# Tuning a minibinder against Ribonuclease 3

Our target is the RNase III domain of Ribonuclease 3 from Xylella fastidiosa: ASDYQQRIGYVFTDPSLLLQALRHRSAGTPHNERLEFLGDSVVNLLIAEALFQRWPRADEGALTRARSELVRETSLASIARTMQLGEQLILGPGELKSGGHRRDSILADAVEAVIAAIYLDAD

Our starting design is a 68-residue minibinder: SEAEKVYYKKQARVLLVLFPGAREYIERKIKESPSLKDIDINDLSDEKLVYLAYDHFLEEAKRLEAQQ

The two are predicted to dock like this:
Amino acid sequence: ASDYQQRIGYVFTDPSLLLQALRHRSAGTPHNERLEFLGDSVVNLLIAEALFQRWPRADEGALTRARSELVRETSLASIARTMQLGEQLILGPGELKSGGHRRDSILADAVEAVIAAIYLDAD
Amino acid sequence: SEAEKVYYKKQARVLLVLFPGAREYIERKIKESPSLKDIDINDLSDEKLVYLAYDHFLEEAKRLEAQQ
């Protein structure tokens, strides 16, 4: 876990936030679902801000479509794979046996949870 | 203002993690800029880090769309 913090370039003041972000509900509590909820909003805000500032002449429909592409499950899962997040997930035995550490939905949720954890920890 | 500085600090930390490769992109852009070329990434203001991270993000968005 501490190696991973250095690899992603953020060292937590409260490492329990990272551990929670990495725990799928199949592995018990505290799991990452509340962090995922918050992270969904954080990711959407950041992407919307980037589009708004970088494409000042785009209309709202174009901004909405672009944001949807960039936050979709496959896009977030791709980011998770680049971050090597699957190896760090804490999954229950059944979920692990079924390949949960490679599943797009679990990876995408974990990215959002990690972002929320960083957002909360970075005061 | 101080509120704006706190906001950009949080954004910069999240963006550098959310977008793998953003740090390397920003370092390259620093070296390419006549006005920035001898500046360490750690010496950039948080606001400038956010703007450069957004540029990287949009380049990644174009790359992801091209994969379709």

The site is mostly helical. The target offers a nonpolar surface that includes Val43, Leu46, Ile47, Ala50, Leu70, Ile79 and Ile115, together with aromatic Trp55 and polar or charged residues such as Glu49, Gln53 and Arg54. The structures and binding effects we will discuss are plausible, but all are computed and none is measured.

The starting design cannot be placed on the target with confidence. Each trial mutates the best design so far and is judged against it.

## The third helix and its neighbours

We begin with Tyr7Glu + Phe57Tyr, which comes out behind in the prediction. The pair puts a negative charge on the binder's first helix and adds a hydroxyl to a ring on its third. Neither version has a reliable placement, so contacts cannot explain the difference, and we keep the starting design.

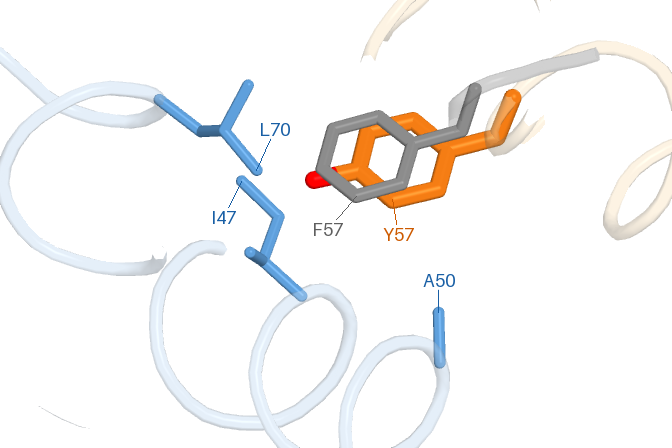
Phe57Tyr is shown with the old side chain in gray, the new one in orange, and target Ile47, Ala50 and Leu70 in blue. Throughout, dashed lines are the polar contacts of just the one model drawn; a bond that most other predictions lack is treated as absent in the text.

Next comes Tyr54Arg, and it is predicted to stabilize the complex greatly. With tyrosine at this third-helix position, the binder has no well-defined fit. With arginine it does: the side chain lies against target Glu49 and Ala50, forms a salt bridge with Glu49 and hydrogen-bonds to Gln53. A long, positively charged side chain probably suits this spot because its stem can cover the alanine while its tip meets the acid. We carry this mutation forward.

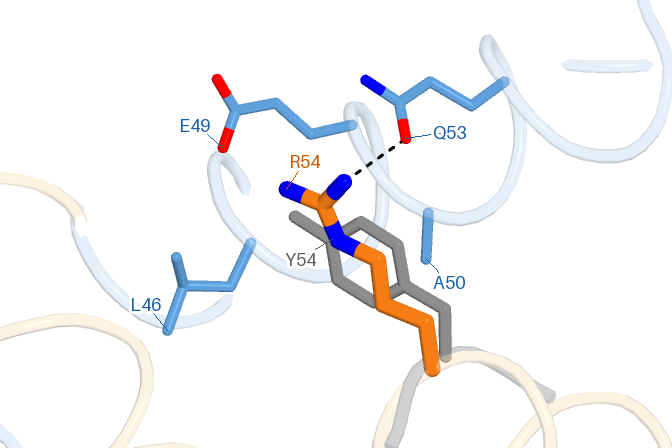
Tyr54Arg appears beside target Leu46, Glu49, Ala50 and Gln53.

With Leu15Lys, the design falls far behind in the prediction. Leu15, on the binder's first helix, rests against target Leu46, and the lysine version loses its clear placement. The likely cost is bringing a charge against a nonpolar side chain. Leucine stays.

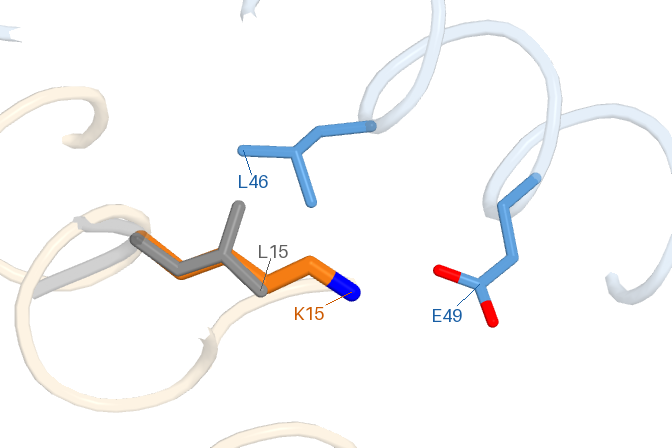
Leu15Lys is drawn with target Leu46 and Glu49.

Now take Tyr7Gln + Phe57Pro, which is predicted to destabilize the complex severely. Beforehand, binder Tyr7 hydrogen-bonds to target Glu49, and binder Phe57 covers target Ile47 and Leu70. Afterward, there is no trustworthy arrangement to inspect. Proline removes the ring and tends to break helices, which makes it the natural suspect, but this trial cannot separate the mutations. We keep neither.

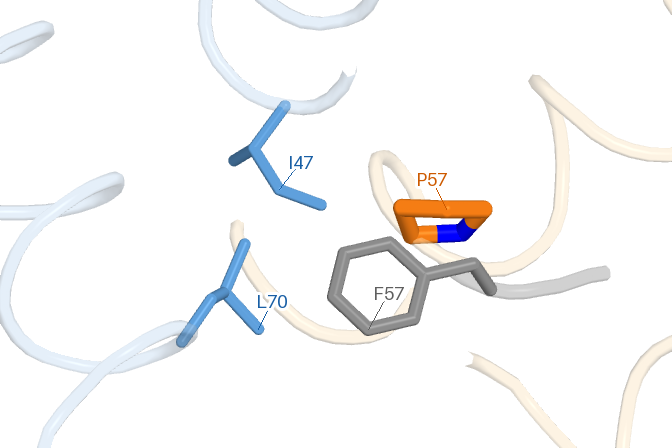
Phe57Pro is shown near target Ile47 and Leu70.

## The loop after the first helix

Pro20Leu comes out far behind in the prediction. Here proline sits in a binder loop, touching target Ile79 and Thr82, and with leucine the binder's position becomes uncertain. Since leucine is also nonpolar, the problem may be shape or flexibility: proline restricts the backbone and could hold this turn against the target. We retain Pro20.

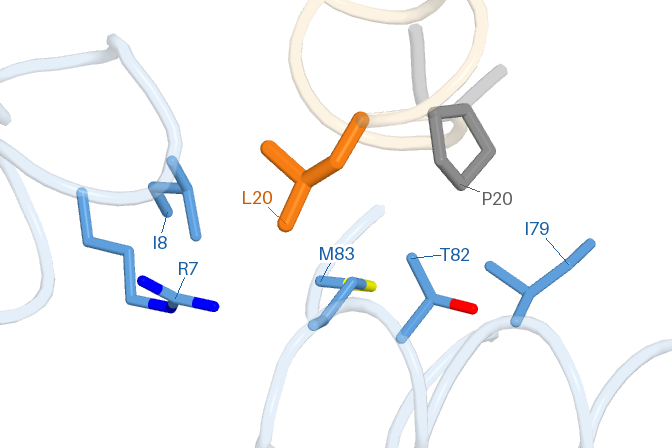
Pro20Leu appears among target Arg7, Ile8, Ile79, Thr82 and Met83.

## Around target Leu46, Glu49 and Ala50

Back on the binder's third helix, Arg54Ile is predicted to destabilize the complex sharply. Isoleucine can supply neither arginine's salt bridge to target Glu49 nor its hydrogen bond to Gln53, and the model no longer settles on a fit. Nonpolar bulk near target Ala50 seems insufficient, so arginine remains.

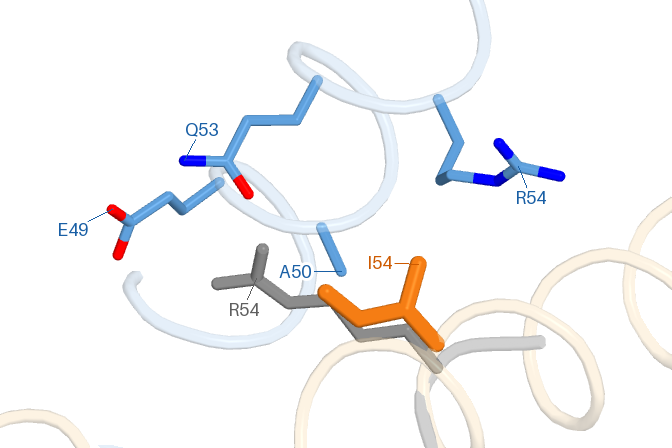
The binder's Arg54Ile is drawn with target Glu49, Ala50, Gln53 and Arg54.

What about Arg54Val? It too lands far behind in the prediction. In place of arginine's contacts with target Glu49, Ala50 and Gln53, we again have no dependable interface. Valine, like isoleucine, is uncharged and branches close to the backbone, so both results suggest a need for reach and positive charge. The best design so far is unchanged.

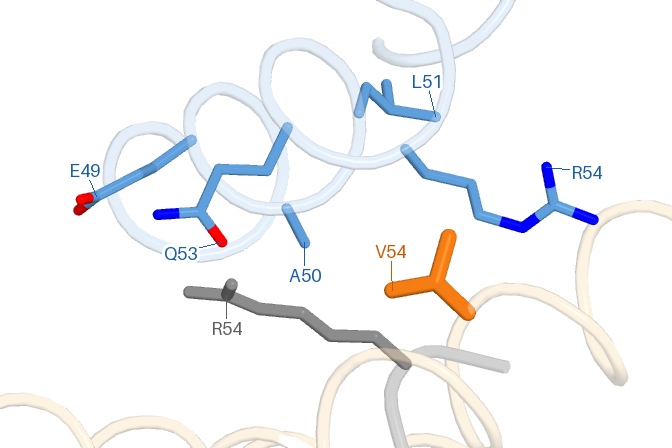
The binder's Arg54Val sits beside target Glu49, Ala50, Leu51, Gln53 and Arg54.

On the first helix, Leu15Trp + Val17Ile is predicted to destabilize the complex by a wide margin. Binder Leu15 touches target Leu46, and binder Val17 fits against target Ile8 and Ile118. Both replacements are larger, and the resulting binder cannot be positioned reliably. Crowding is a reasonable guess, though we cannot say at which position. We set the pair aside.

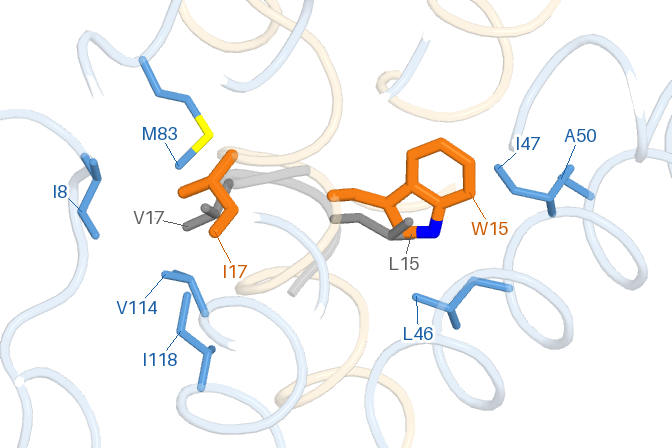
Leu15Trp + Val17Ile is shown with target Ile8, Leu46, Ile47, Ala50, Met83, Val114 and Ile118.

Our next trial, Arg54Lys + Phe57Met, comes out far ahead in the prediction. Lysine keeps the salt bridge to target Glu49 and the contact with Ala50, but gives up the hydrogen bond to Gln53. Methionine covers target Ile47 and Leu70, as phenylalanine does, and also reaches Ala50. Perhaps its flexible chain follows this surface better than a rigid ring.

The wider interface shifts too. Binder Val6 meets target Asp123, binder Val17 meets target Ile115, and the backbone of binder Tyr51 hydrogen-bonds to the target's own Arg54. Meanwhile, binder Tyr7 and Gln11 lose their hydrogen bonds to target Glu49, and binder Leu58 leaves target Ala50. This trial alone cannot assign the credit, and both mutations go forward.

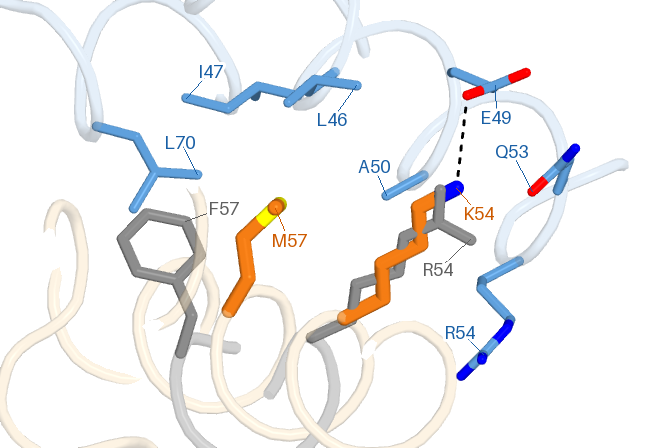
The binder's Arg54Lys + Phe57Met appears with target Leu46, Ile47, Glu49, Ala50, Gln53, Arg54 and Leu70.

## The nonpolar surface and its borders

Leu18Trp is predicted to destabilize the complex strongly. Leu18, at the end of the binder's first helix, nestles against target Val43 and Ile115. Tryptophan keeps those partners and adds Ile47 and Ile79, while binder Tyr7 regains its hydrogen bond to target Glu49. However, binder Val17 loses target Ile115, binder Met57 loses target Leu70, and the backbone bond from binder Tyr51 disappears. The large ring may be wedging its neighbours away, so more contact at one residue need not help the whole. We keep leucine.

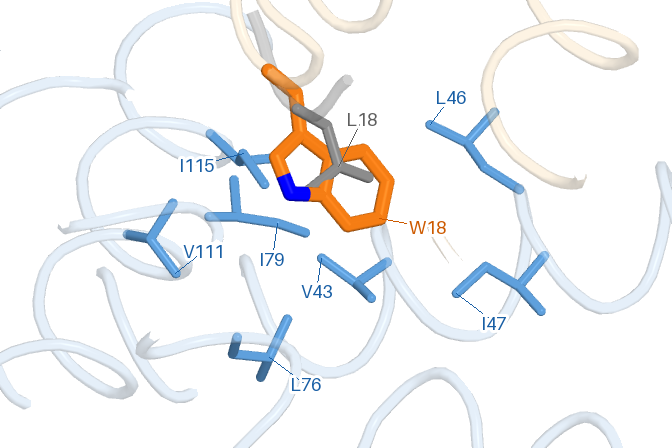
Leu18Trp is drawn among target Val43, Leu46, Ile47, Leu76, Ile79, Val111 and Ile115.

Then we try Lys54Arg, and the prediction is about level. Both residues pair with target Glu49 and touch Ala50. Arginine adds contact with target Arg54 and a hydrogen bond to Gln53, while other contacts come and go around the interface. Lysine stays, but notice what we learn: with methionine at 57, either positive residue serves. That points to Phe57Met as the main source of the earlier paired gain.

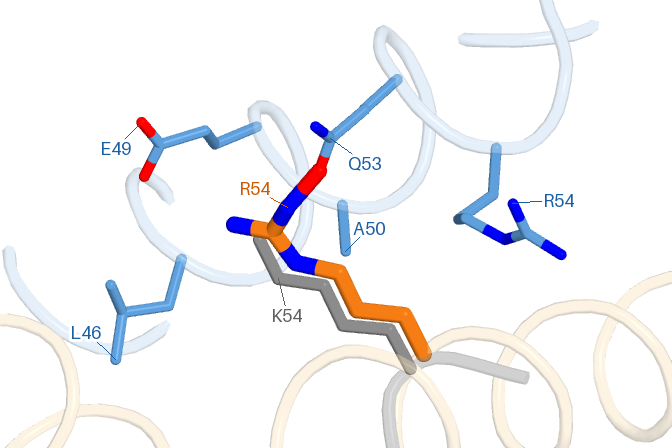
The binder's Lys54Arg is shown beside target Leu46, Glu49, Ala50, Gln53 and Arg54.

Leu15Met + Glu65Met leaves predicted stability essentially unchanged. At binder position 15, methionine loses leucine's contact with target Leu46 and finds no lasting partner. On the third helix, binder Glu65 only grazes target Ala62, Arg65, Ala66 and Glu69, whereas methionine settles against Ala66 and Glu69. Among other shifts, binder Tyr7 engages target Leu46 and Glu49, and binder Lys54 loses its salt bridge. The effects may cancel or may each be small. Neither mutation is kept.

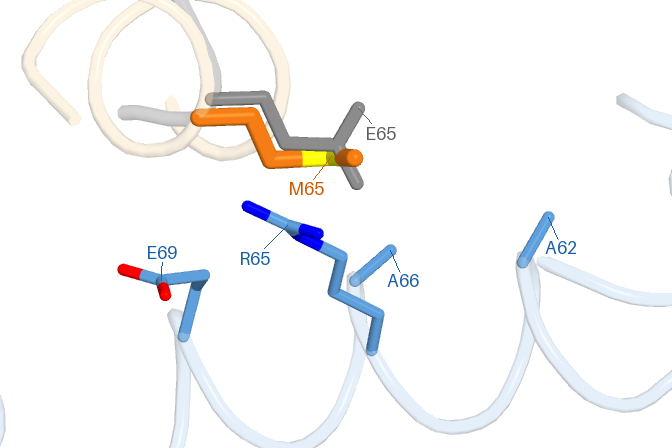
Glu65Met appears with target Ala62, Arg65, Ala66 and Glu69.

The pair Leu18Phe + Lys54Phe comes out far behind in the prediction. It puts one ring where leucine fits target Val43 and Ile115, and another where lysine pairs with target Glu49. No convincing placement survives. Earlier trials make both the added bulk and the lost charge plausible causes, and we leave both positions as they are.

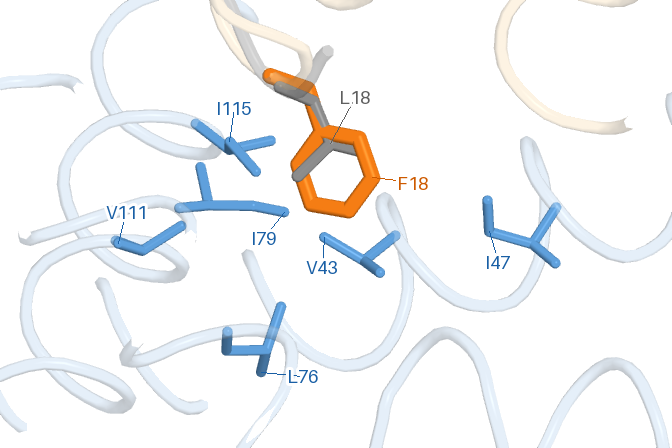
Leu18Phe is drawn with target Val43, Ile47, Leu76, Ile79, Val111 and Ile115.

## Around target Trp55, Tyr119 and Arg54

Glu65Leu is predicted to stabilize the complex. Where glutamate merely brushes the surface, leucine lies against target Trp55, Arg65 and Ala66. It probably helps by covering nonpolar surface and removing a negative charge near target Glu69. Elsewhere, binder Tyr7 gains target Leu46 and Glu49, and binder Phe19 gains target Leu70, while binder Val14, Leu15 and Pro20 release target Ile118, Leu46 and Thr82, respectively. This becomes the best design so far.

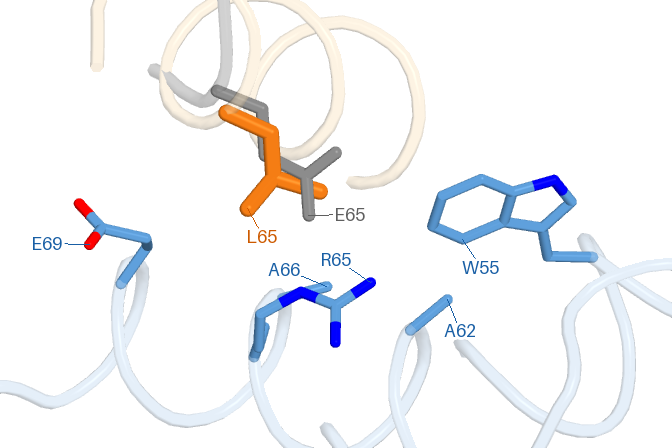
Glu65Leu is shown among target Trp55, Ala62, Arg65, Ala66 and Glu69.

With Val14Ile, the prediction is roughly a tie. Valine, on the binder's first helix, already contacts target Leu46, Ile115 and Tyr119. Isoleucine extends to Ile118 as well, but binder Val17 loses its hold on target Ile8, Ile115 and Ile118. One residue appears to gain at its neighbour's expense, and we keep valine.

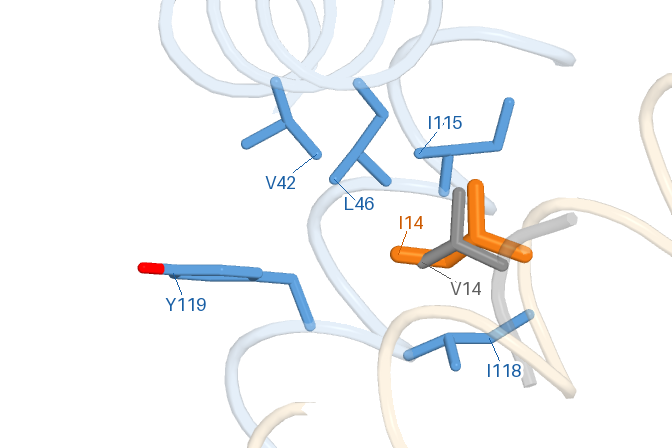
Val14Ile appears beside target Val42, Leu46, Ile115, Ile118 and Tyr119.

Tyr51Trp makes no appreciable difference to predicted stability. On the binder's third helix, tyrosine both leans on target Arg54 and hydrogen-bonds to it. Tryptophan preserves only the packing, which suggests that the hydrogen bond is dispensable when a broad ring lies against the arginine. Tyrosine stays.

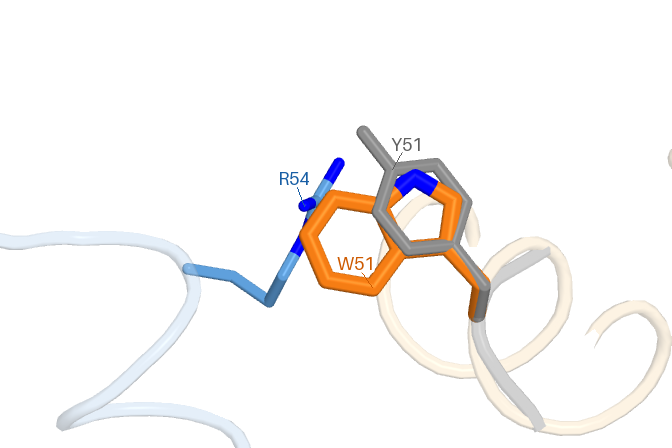
Tyr51Trp is drawn with target Arg54.

## The whole interface

The best design overall carries Tyr54Lys + Phe57Met + Glu65Leu and comes out far ahead of the start in the prediction, with a confidently modelled interface.

Here is its sequence: SEAEKVYYKKQARVLLVLFPGAREYIERKIKESPSLKDIDINDLSDEKLVYLAKDHMLEEAKRLLAQQ

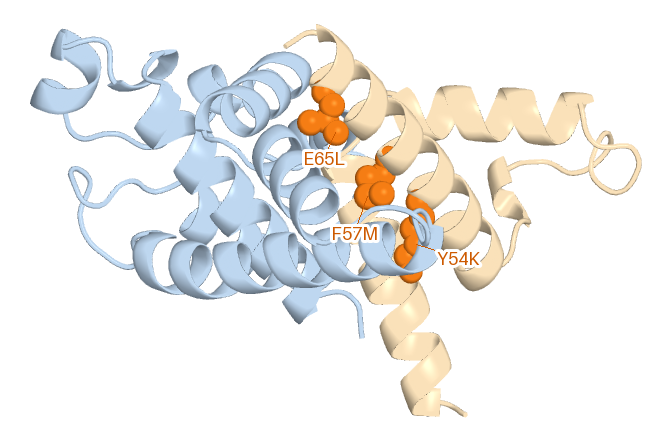
The whole complex shows the target in pale blue and the binder in pale orange, with side chains that differ from the start as orange spheres.

So what does this target want? At binder position 54, the predictions favor a long, positive side chain, lysine or arginine, near target Glu49 and Gln53. The salt bridge itself is not constant: in the final model, Lys54 instead hydrogen-bonds to target Gln53 and rests on Ala50 and Arg54. Along the same helix, the predictions favor methionine at 57, finally over target Ala50, Leu51 and Leu70, and leucine at 65 against target Trp55. Either tyrosine or tryptophan serves at 51.

On the first helix, they favor modest nonpolar side chains at 14, 17 and 18, gathered around target Ile115, with proline at 20 in the following loop. Position 15 accepts leucine and apparently methionine, although it makes no steady contact in the final model.

The changes to avoid, on these predictions, are nonpolar or aromatic residues at 54, lysine at 15, tryptophan at 18 and leucine at 20. Proline or tyrosine at 57, tryptophan at 15 and phenylalanine at 18 are also suspect, though each appears only alongside another mutation.